Target, a membrane protein from Streptomyces finlayi (possibly a single domain of it): MPVVLTVFITALQAALWGYARNLAQSAAREGVTAGRMYGAGPGAGAAQARSVLKRRAGTNLTGHAVSTAGSSPNLIRITVTGRAQSLVPGIPDWPVTAQASGEVERWTVPQ

Starting binder, an 86-residue minibinder: LAHAVFHMLHYKMERARARKPHRSQAARDRIAKRLSRRIRKKTAKLIRVVLEAEANGEEEEAAEEILELMDELLDLVAELFVAEED

This is the structural model for those sequences.
């Protein structure tokens, strides 16, 4: 019984961690999409990523933060960090990191 | 066992996906928060029920409740994943 419980809880924890990571990745990608548009920049990208997190993170991704470190005039890089909820009482939440990047658009009409 | 858990989770996700209604962003957020709380509560109850059954030598008597809690957790996690896909 304890072995079956342990495997089951571990599998669920892994699924929740993966969910939190996918959420962070989605926020990073949306940040890059916004930030790479002509005239927008890394700050606009970070703002979009934070907006996604504010709408969607809830309790599944907590302590989230957005960084534009590694960005340049030609490259938008967005990093999202946070924590995935732990199922087990007494075990702390798991760290999550996701990153996306994209080249700045120079000739495209803004959407 | 782990394979079976992921297989059943995927199956439940497909069923939930087929029935997924259109929802606003605010509705999705509320549902996700509610599901997350329920998942944590069910997990704590499952752990407690298993440990109490083991301590009291009542594993056979508790087996139906344990399996039901495990199935409900899978349903909740599947619903959470589908709710956030949109």
């Amino acid at each position: 019984m304890p072995v079956v419980l342990t495997v089951f809880i571990t599998a669920l924890q892994a699924a929740l961690w993966g969910y939190a990571r996918n959420l962070a990745q989605s926020a990073a990608r949306e940040g890059v999409t916004a930030g790479r548009m002509y005239g927008a920049g890394p700050g606009a990208g970070a703002a979009q990523a934070r907006s996604v997190l504010k709408r969607r993170a809830g309790t599944n991704l907590t302590g989230h933060a957005v960084s534009t470190a590694g960005s340049s005039p030609n490259l938008i890089r967005i990093t999202v960090t946070g924590r995935a909820q732990s199922l087990v009482p007494g075990i702390p939440d798991w760290p999550v990191t996701a990153q996306a990047s994209g080249e700045v658009e120079r000739w495209t009409v803004p959407q | 066992l782990a394979h079976a858990v992921f297989h059943m989770l995927h199956y439940k996700m497909e069923r939930a996906r087929a029935r997924k209604p259109h929802r606003s962003q605010a509705a999705r957020d509320r549902i996700a928060k509610r599901l997350s709380r329920r998942i944590r509560k069910k997990t704590a109850k499952l752990i407690r029920v298993v440990l109490e059954a083991e301590a009291n030598g009542e594993e056979e008597e508790a087996a139906e409740e344990i399996l039901e809690l495990m199935d409900e957790l899978l349903d909740l996690v599947a619903e959470l994943f589908v709710a956030e896909e949109d």

The site centers on a largely nonpolar target helix carrying L5, F8, A11, L12, A15, L16 and Y19, which all three binder helices touch. The binder's second helix also reaches target R55 and the target loops holding G58, T59, N60, Q85 and L87. Every structure and effect described here is a model's prediction, unverified by experiment.

## Trial 1: positions 36 and 43

Q: Should I prioritize S to L at position 36 with T to Y at position 43?

A: No, predicted binding falls. In the starting design, binder S36 hydrogen-bonds to target T59 and N60, and binder T43 rests against target L87. The variant cannot be placed reliably. Leucine has no hydroxyl and tyrosine adds bulk, but either mutation could be responsible.

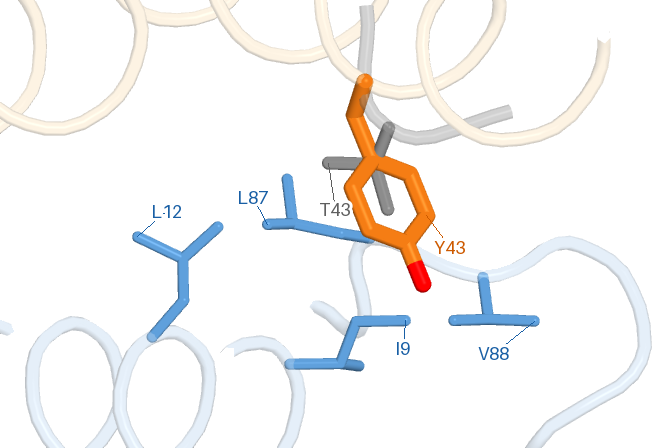
T to Y at position 43 near target L87 and V88, with the old side chain gray, the new one orange and target residues blue. In every panel, a dashed line is a polar contact in that particular model; the text follows the consensus of the predictions, so the two can differ.

## Trial 2: position 80

Q: Describe the change in predicted affinity resulting from L to P at position 80.

A: Predicted affinity falls sharply. Binder L80, in the third helix, only grazes target L16, Y19 and N60, yet the variant has no dependable binding pose. Proline lacks a backbone NH, so it probably distorts the helix that presents the neighboring contact residues.

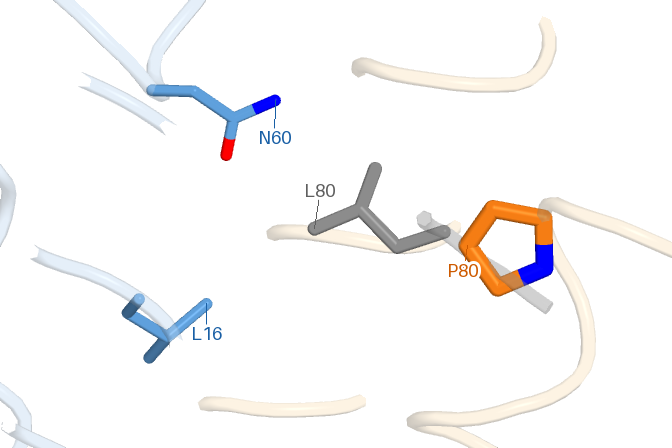
L to P at position 80 near target L16 and N60, with the variant laid onto the earlier pose.

## Trial 3: positions 1 and 73

Q: My colleague expects L to Y at position 1 with L to N at position 73 to bind more poorly than the running best. Do you agree?

A: Yes, binding is predicted to weaken. Binder L1 lies against target V4 and V7, and binder L73, in the third helix, against target F8 and L12. The variant's position is uncertain. Both mutations bring polar groups to greasy surfaces, and their effects cannot be separated here.

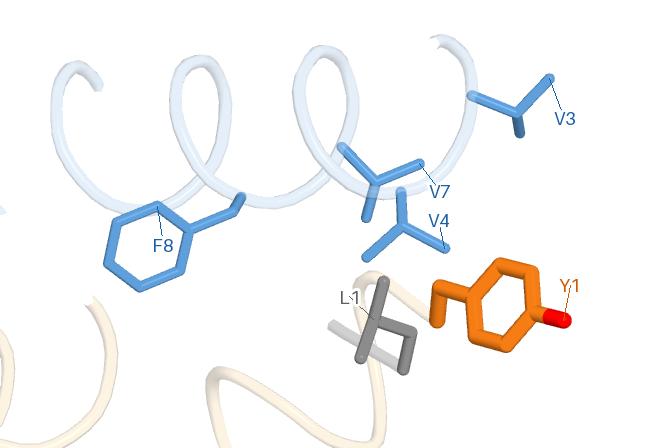
L to Y at position 1 near target V4, V7 and F8.

## Trial 4: position 73

Q: Report the expected binding outcome of L to G at position 73 relative to the running best.

A: Binding is likely impaired, and no trustworthy pose emerges. Glycine removes the side chain that meets target F8 and L12, and it also favors helices poorly. This mutation stands alone, so it suggests that the leucine matters in its own right.

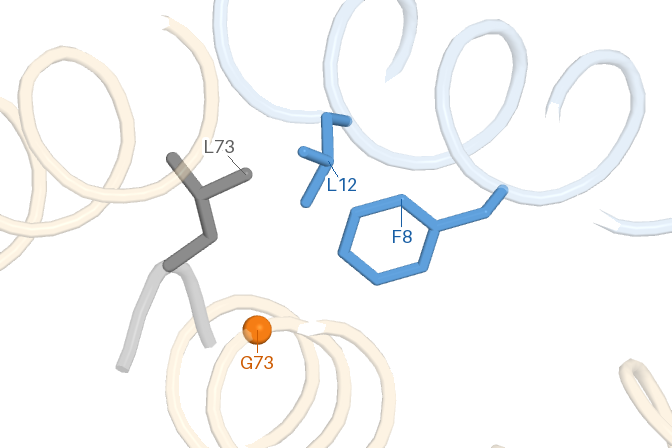
L to G at position 73 beside target F8 and L12.

## Trial 5: position 81

Q: Will F to Y at position 81 let the binder engage the target more strongly?

A: No, about as strongly, by prediction. Binder F81, late in the third helix, sits against target A15, L16 and Y19. Tyrosine keeps A15 and Y19 and hydrogen-bonds to their backbone, but leaves L16. Elsewhere, binder D29 gains a salt bridge to target R56, while binder V77 loses target L12. Gains and losses may cancel, and the starting design remains the running best.

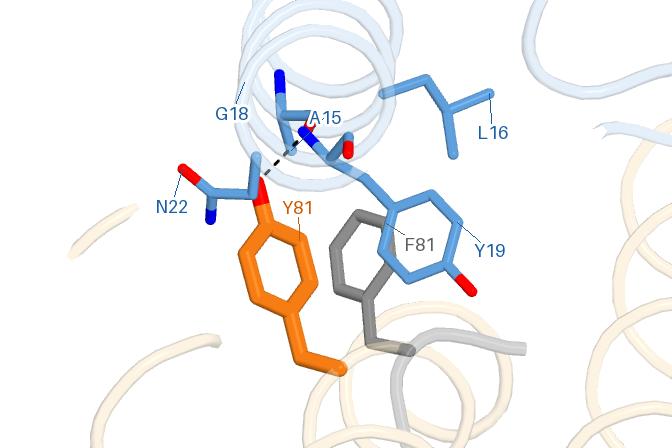
F to Y at position 81 near target A15, L16 and Y19.

## Trial 6: positions 46 and 73

Q: Should I prioritize L to F at position 46 with L to K at position 73?

A: No, predicted binding drops steeply. Binder L46, in the second helix, touches target L5 and F8, and binder L73 touches target F8 and L12. The model cannot settle on a pose for the variant. A charge on this nonpolar patch is plausibly costly, though the larger ring at 46 may also crowd it.

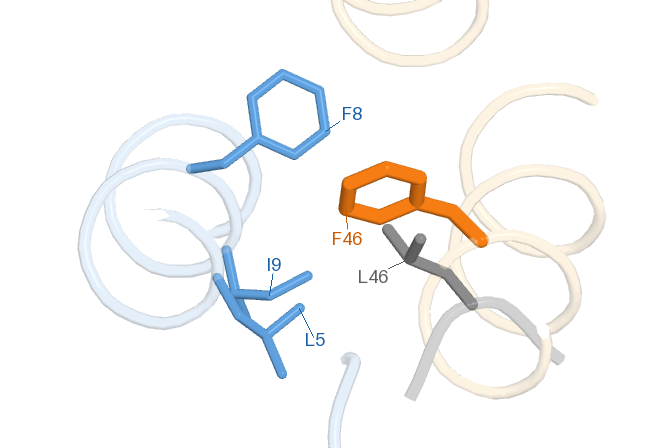
L to F at position 46 near target L5, F8 and I9.

## Trial 7: position 81

Q: Describe the change in predicted affinity resulting from F to E at position 81.

A: Predicted affinity falls, and the binder's placement becomes unreliable. Glutamate replaces the ring that covers target A15, L16 and Y19 with a negative charge. Since tyrosine is tolerated, this spot seems to accept a polar tip on a nonpolar body, but not a carboxylate.

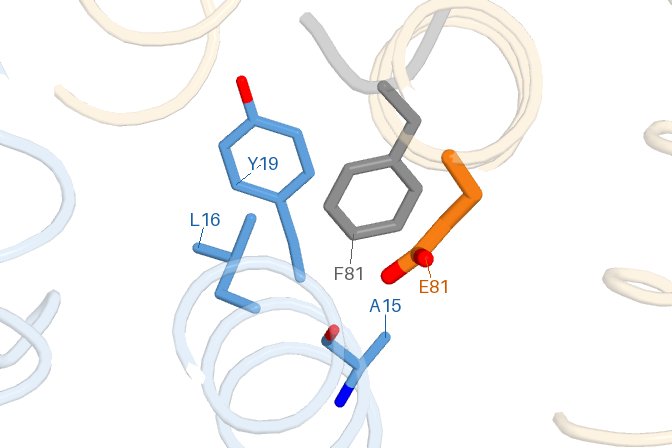
F to E at position 81 near target A15, L16 and Y19.

## Trial 8: position 2

Q: Is my colleague correct that A to V at position 2 is predicted to bind more poorly than the running best?

A: No, predicted binding is comparable. Binder A2, at the start of the first helix, just brushes target V7, and valine brushes V7 and A11. The position seems too peripheral for a little extra bulk to matter, and the mutation is not kept.

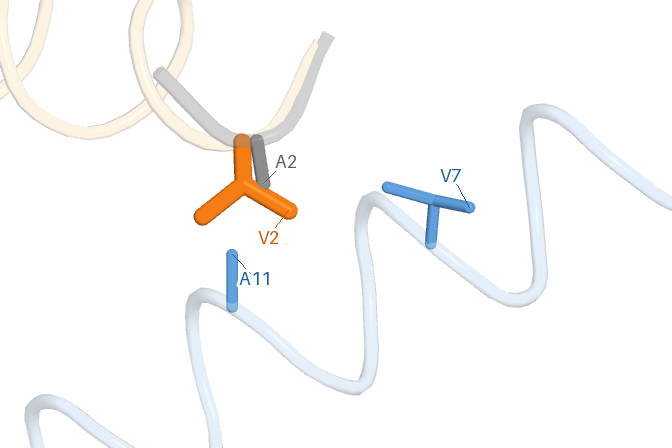
A to V at position 2 near target V7 and A11.

## Trial 9: position 29

Q: Report the expected binding outcome of D to E at position 29.

A: It is likely comparable to the running best. Binder D29, in the second helix, has only glancing contact with target R55, R56 and G58, and glutamate is similarly distant from target K54 and R55. The longer acid finds no salt bridge among these basic residues, and it is not kept.

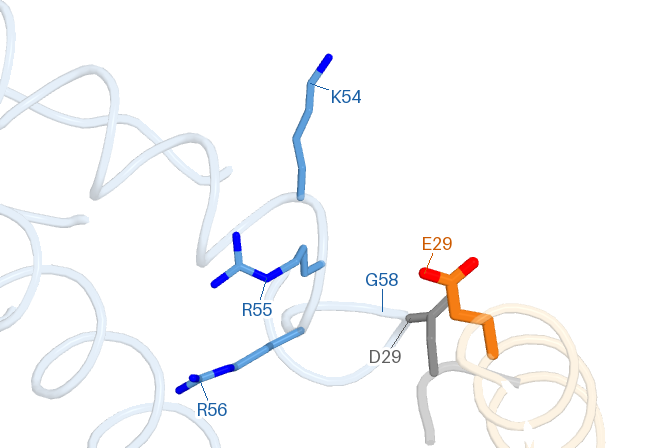
D to E at position 29 near target K54, R55, R56 and G58.

## Trial 10: position 25

Q: Will Q to W at position 25 let the binder engage the target more strongly?

A: No, the prediction is about the same. Binder Q25, in the second helix, leans on target R55, and tryptophan reaches both R55 and R56. Aromatic rings pair well with arginine, but binder L73 and V77 lose contact with target F8 and L12, respectively, which may offset any gain. The starting design stays.

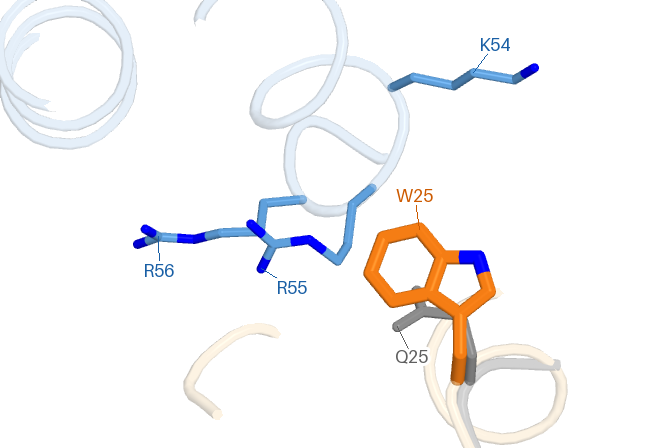
Q to W at position 25 near target R55 and R56, with the old binder laid onto the new pose.

## Trial 11: position 50

Q: Should I prioritize V to I at position 50?

A: No, predicted binding declines. Binder V50, in the second helix, nestles against target L5, while the isoleucine variant has no reliable pose. One extra carbon may overfill a snug space, but the contacts do not establish a cause.

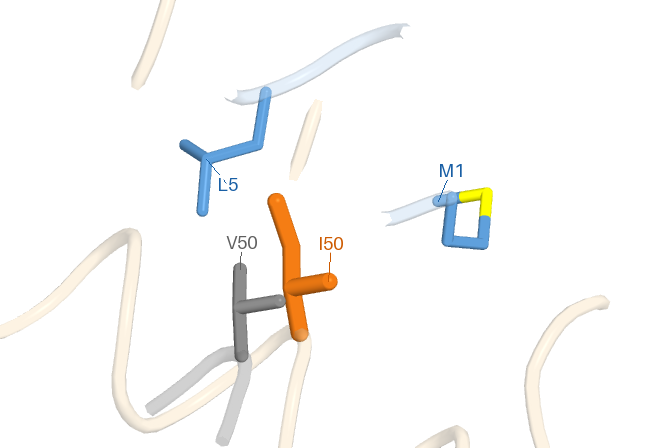
V to I at position 50 near target M1 and L5.

## Trial 12: position 81

Q: Describe the change in predicted affinity resulting from F to I at position 81.

A: Predicted affinity rises, making this the running best. Isoleucine gives up phenylalanine's contact with target A15 but holds L16 and Y19. Binder V77 shifts from target L12 to L16, binder T43 reaches target V88, and binder E84 hydrogen-bonds to the backbone of target N60. A smaller side chain that is still nonpolar, unlike glutamate, may let the binder seat better than either ring does.

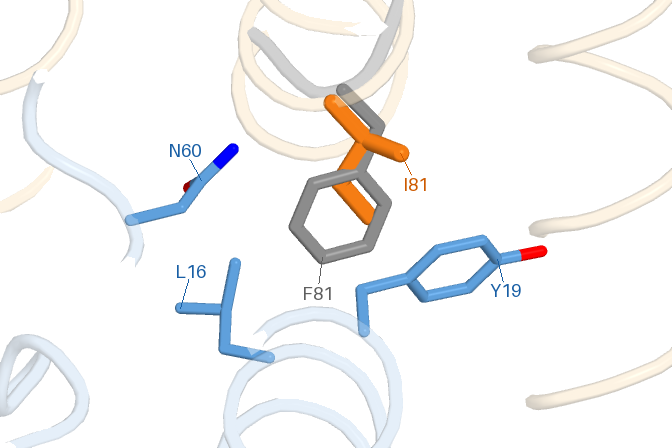
F to I at position 81 near target L16, Y19 and N60, with the old binder laid onto the new pose.

## Trial 13: position 36

Q: My colleague expects S to W at position 36 to bind more poorly than the running best. What is your opinion?

A: It is predicted to bind far more strongly, and it joins I81 in the running best. Before the mutation, binder S36 hydrogen-bonds to target T59 and Q85. Tryptophan still bonds to T59 and also presses against target L16, T59, Q85 and L87. Nearby, binder A32 meets target T59, and binder T43 bonds to the backbone of target L87.

The broad ring appears to fill space between the target's helix and loops while retaining a hydrogen-bond donor. The leucine of trial 1 has no such donor, though its partner mutation clouds that comparison.

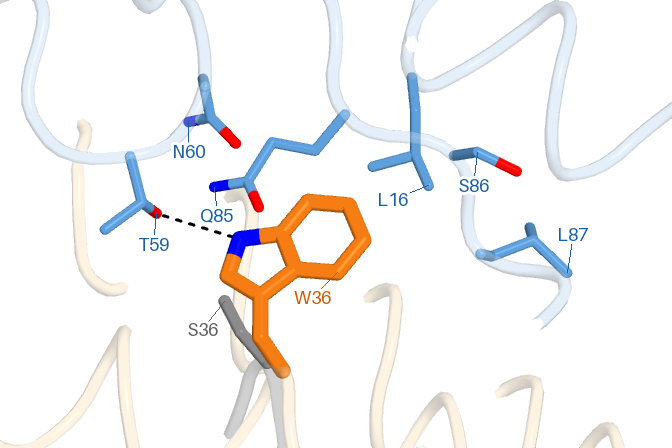
S to W at position 36 among target L16, T59, Q85 and L87.

## Trial 14: position 13

Q: Report the expected binding outcome of M to I at position 13.

A: It is likely comparable to the running best. Binder M13, in the first helix, touches target Y19, and so does isoleucine. Either nonpolar side chain seems to serve, and methionine stays.

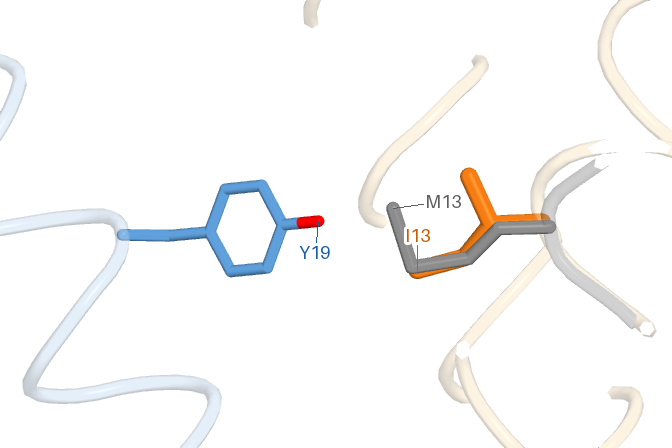
M to I at position 13 beside target Y19.

## Trial 15: positions 80 and 84

Q: Will L to I at position 80 with E to Y at position 84 let the binder engage the target more strongly?

A: Yes, predicted binding strengthens, and both mutations enter the running best. Binder L80 only skims target L16, T59 and N60, whereas I80 hydrogen-bonds through its backbone to N60, as binder I81 now does too. In the binder's tail, E84 hydrogen-bonds to target T59 and N60; tyrosine instead lies against target R56 and G58. Binder R40 also gains a salt bridge to target D93.

The end of the third helix may fit the target loop better this way, but neither mutation can be credited alone.

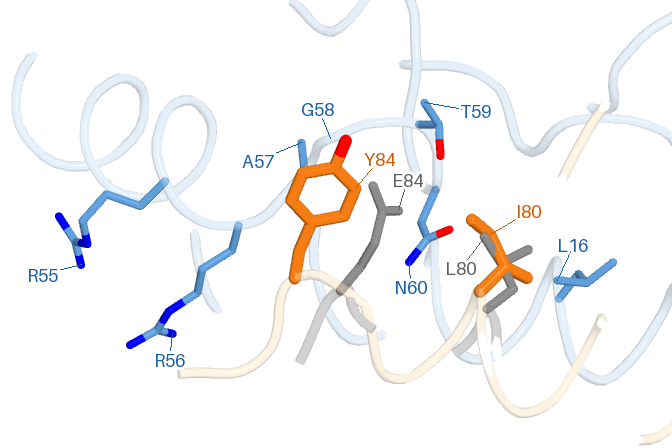
L to I at position 80 and E to Y at position 84 near target R56, G58, T59 and N60.

## Trial 16: position 32

Q: Should I prioritize A to K at position 32?

A: No, predicted binding falls a long way. Binder A32, in the second helix, fits against target T59, which lysine hardly reaches. The backbone bonds from binder I80 and I81 to target N60 also disappear. The long, charged side chain probably disturbs the close approach to this loop.

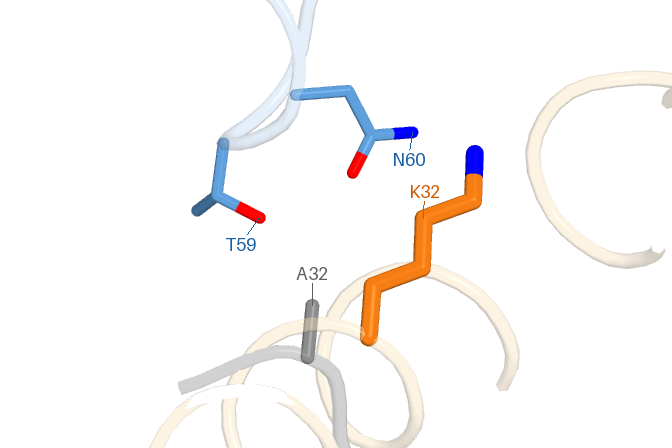
A to K at position 32 near target T59 and N60.

## Trial 17: positions 32 and 44

Q: Describe the change in predicted affinity resulting from A to L at position 32 with A to K at position 44.

A: Predicted affinity falls heavily. Leucine trades alanine's close fit with target T59 for faint contact with G58 and T59. Binder position 44 only grazes target P89, before and after. The bond from binder I80 to target N60 and the salt bridge from binder R40 to target D93 are lost. Together with trial 16, this suggests size is the problem at 32, though K44 may contribute.

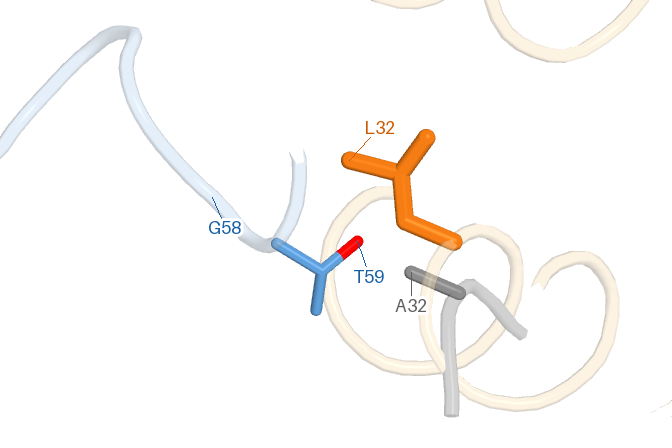
A to L at position 32 near target G58 and T59.

## Trial 18: positions 2 and 77

Q: Is it true, as my colleague thinks, that A to T at position 2 with V to F at position 77 is predicted to bind more poorly than the running best?

A: Yes, much more poorly in the model. Binder position 2 remains at the fringe of target V7. Binder V77, in the third helix, touches target L12 and L16, and phenylalanine adds L87. However, binder I39 and T43 lose their contact and backbone bond, respectively, with target L87, and binder R40 leaves target P89. The ring may push that loop away from the second helix, but the mutations are not tested separately.

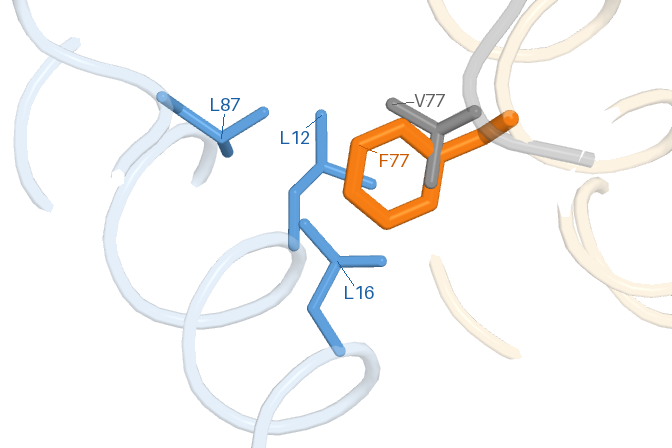
V to F at position 77 near target L12, L16 and L87.

## What the predictions favor

The overall best design comes from trial 15: LAHAVFHMLHYKMERARARKPHRSQAARDRIAKRLWRRIRKKTAKLIRVVLEAEANGEEEEAAEEILELMDELLDLVAEIIVAYED

It carries S to W at position 36, L to I at position 80, F to I at position 81 and E to Y at position 84. It is predicted to bind far better than the starting design, with a confidently modelled interface.

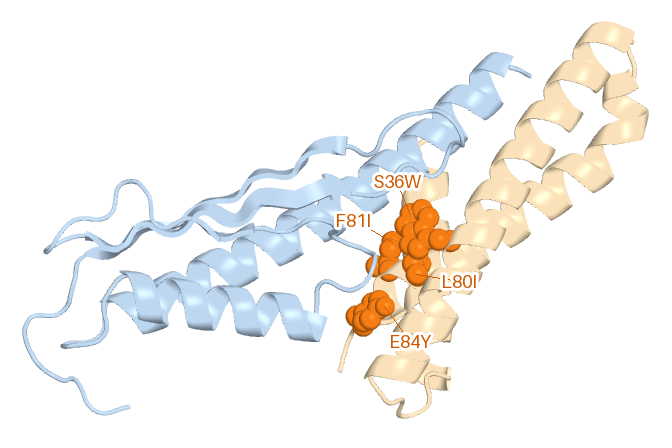
The final complex, with the target pale blue, the binder pale orange and the side chains that differ from the start as orange spheres.

Along the target's helix, the predictions favor closely fitted nonpolar side chains. Binder L1, V5, F6, L46, V50, M70, L73, L74 and V77 cover the face from target V4 to L16. At binder position 81, isoleucine suits target L16 and Y19 better than an aromatic ring.

At the target's loops, they favor tryptophan at binder position 36, the clearest single gain, with a small alanine at 32 against target T59. Binder R40 and T43 supply polar links to target Q85, S86, L87 and D93. Binder I80 and Y84 are favored as a pair beside target R56 to N60. The mutations tried alone at binder positions 2, 13, 25 and 29 make little difference.

The predictions argue against proline at binder position 80, glycine at 73, a negative charge at 81, lysine at 32 and even slightly more bulk at 50. Paired mutations suggest, less firmly, also avoiding polar residues at 73, leucine at 32 and aromatic rings at 43, 46 and 77.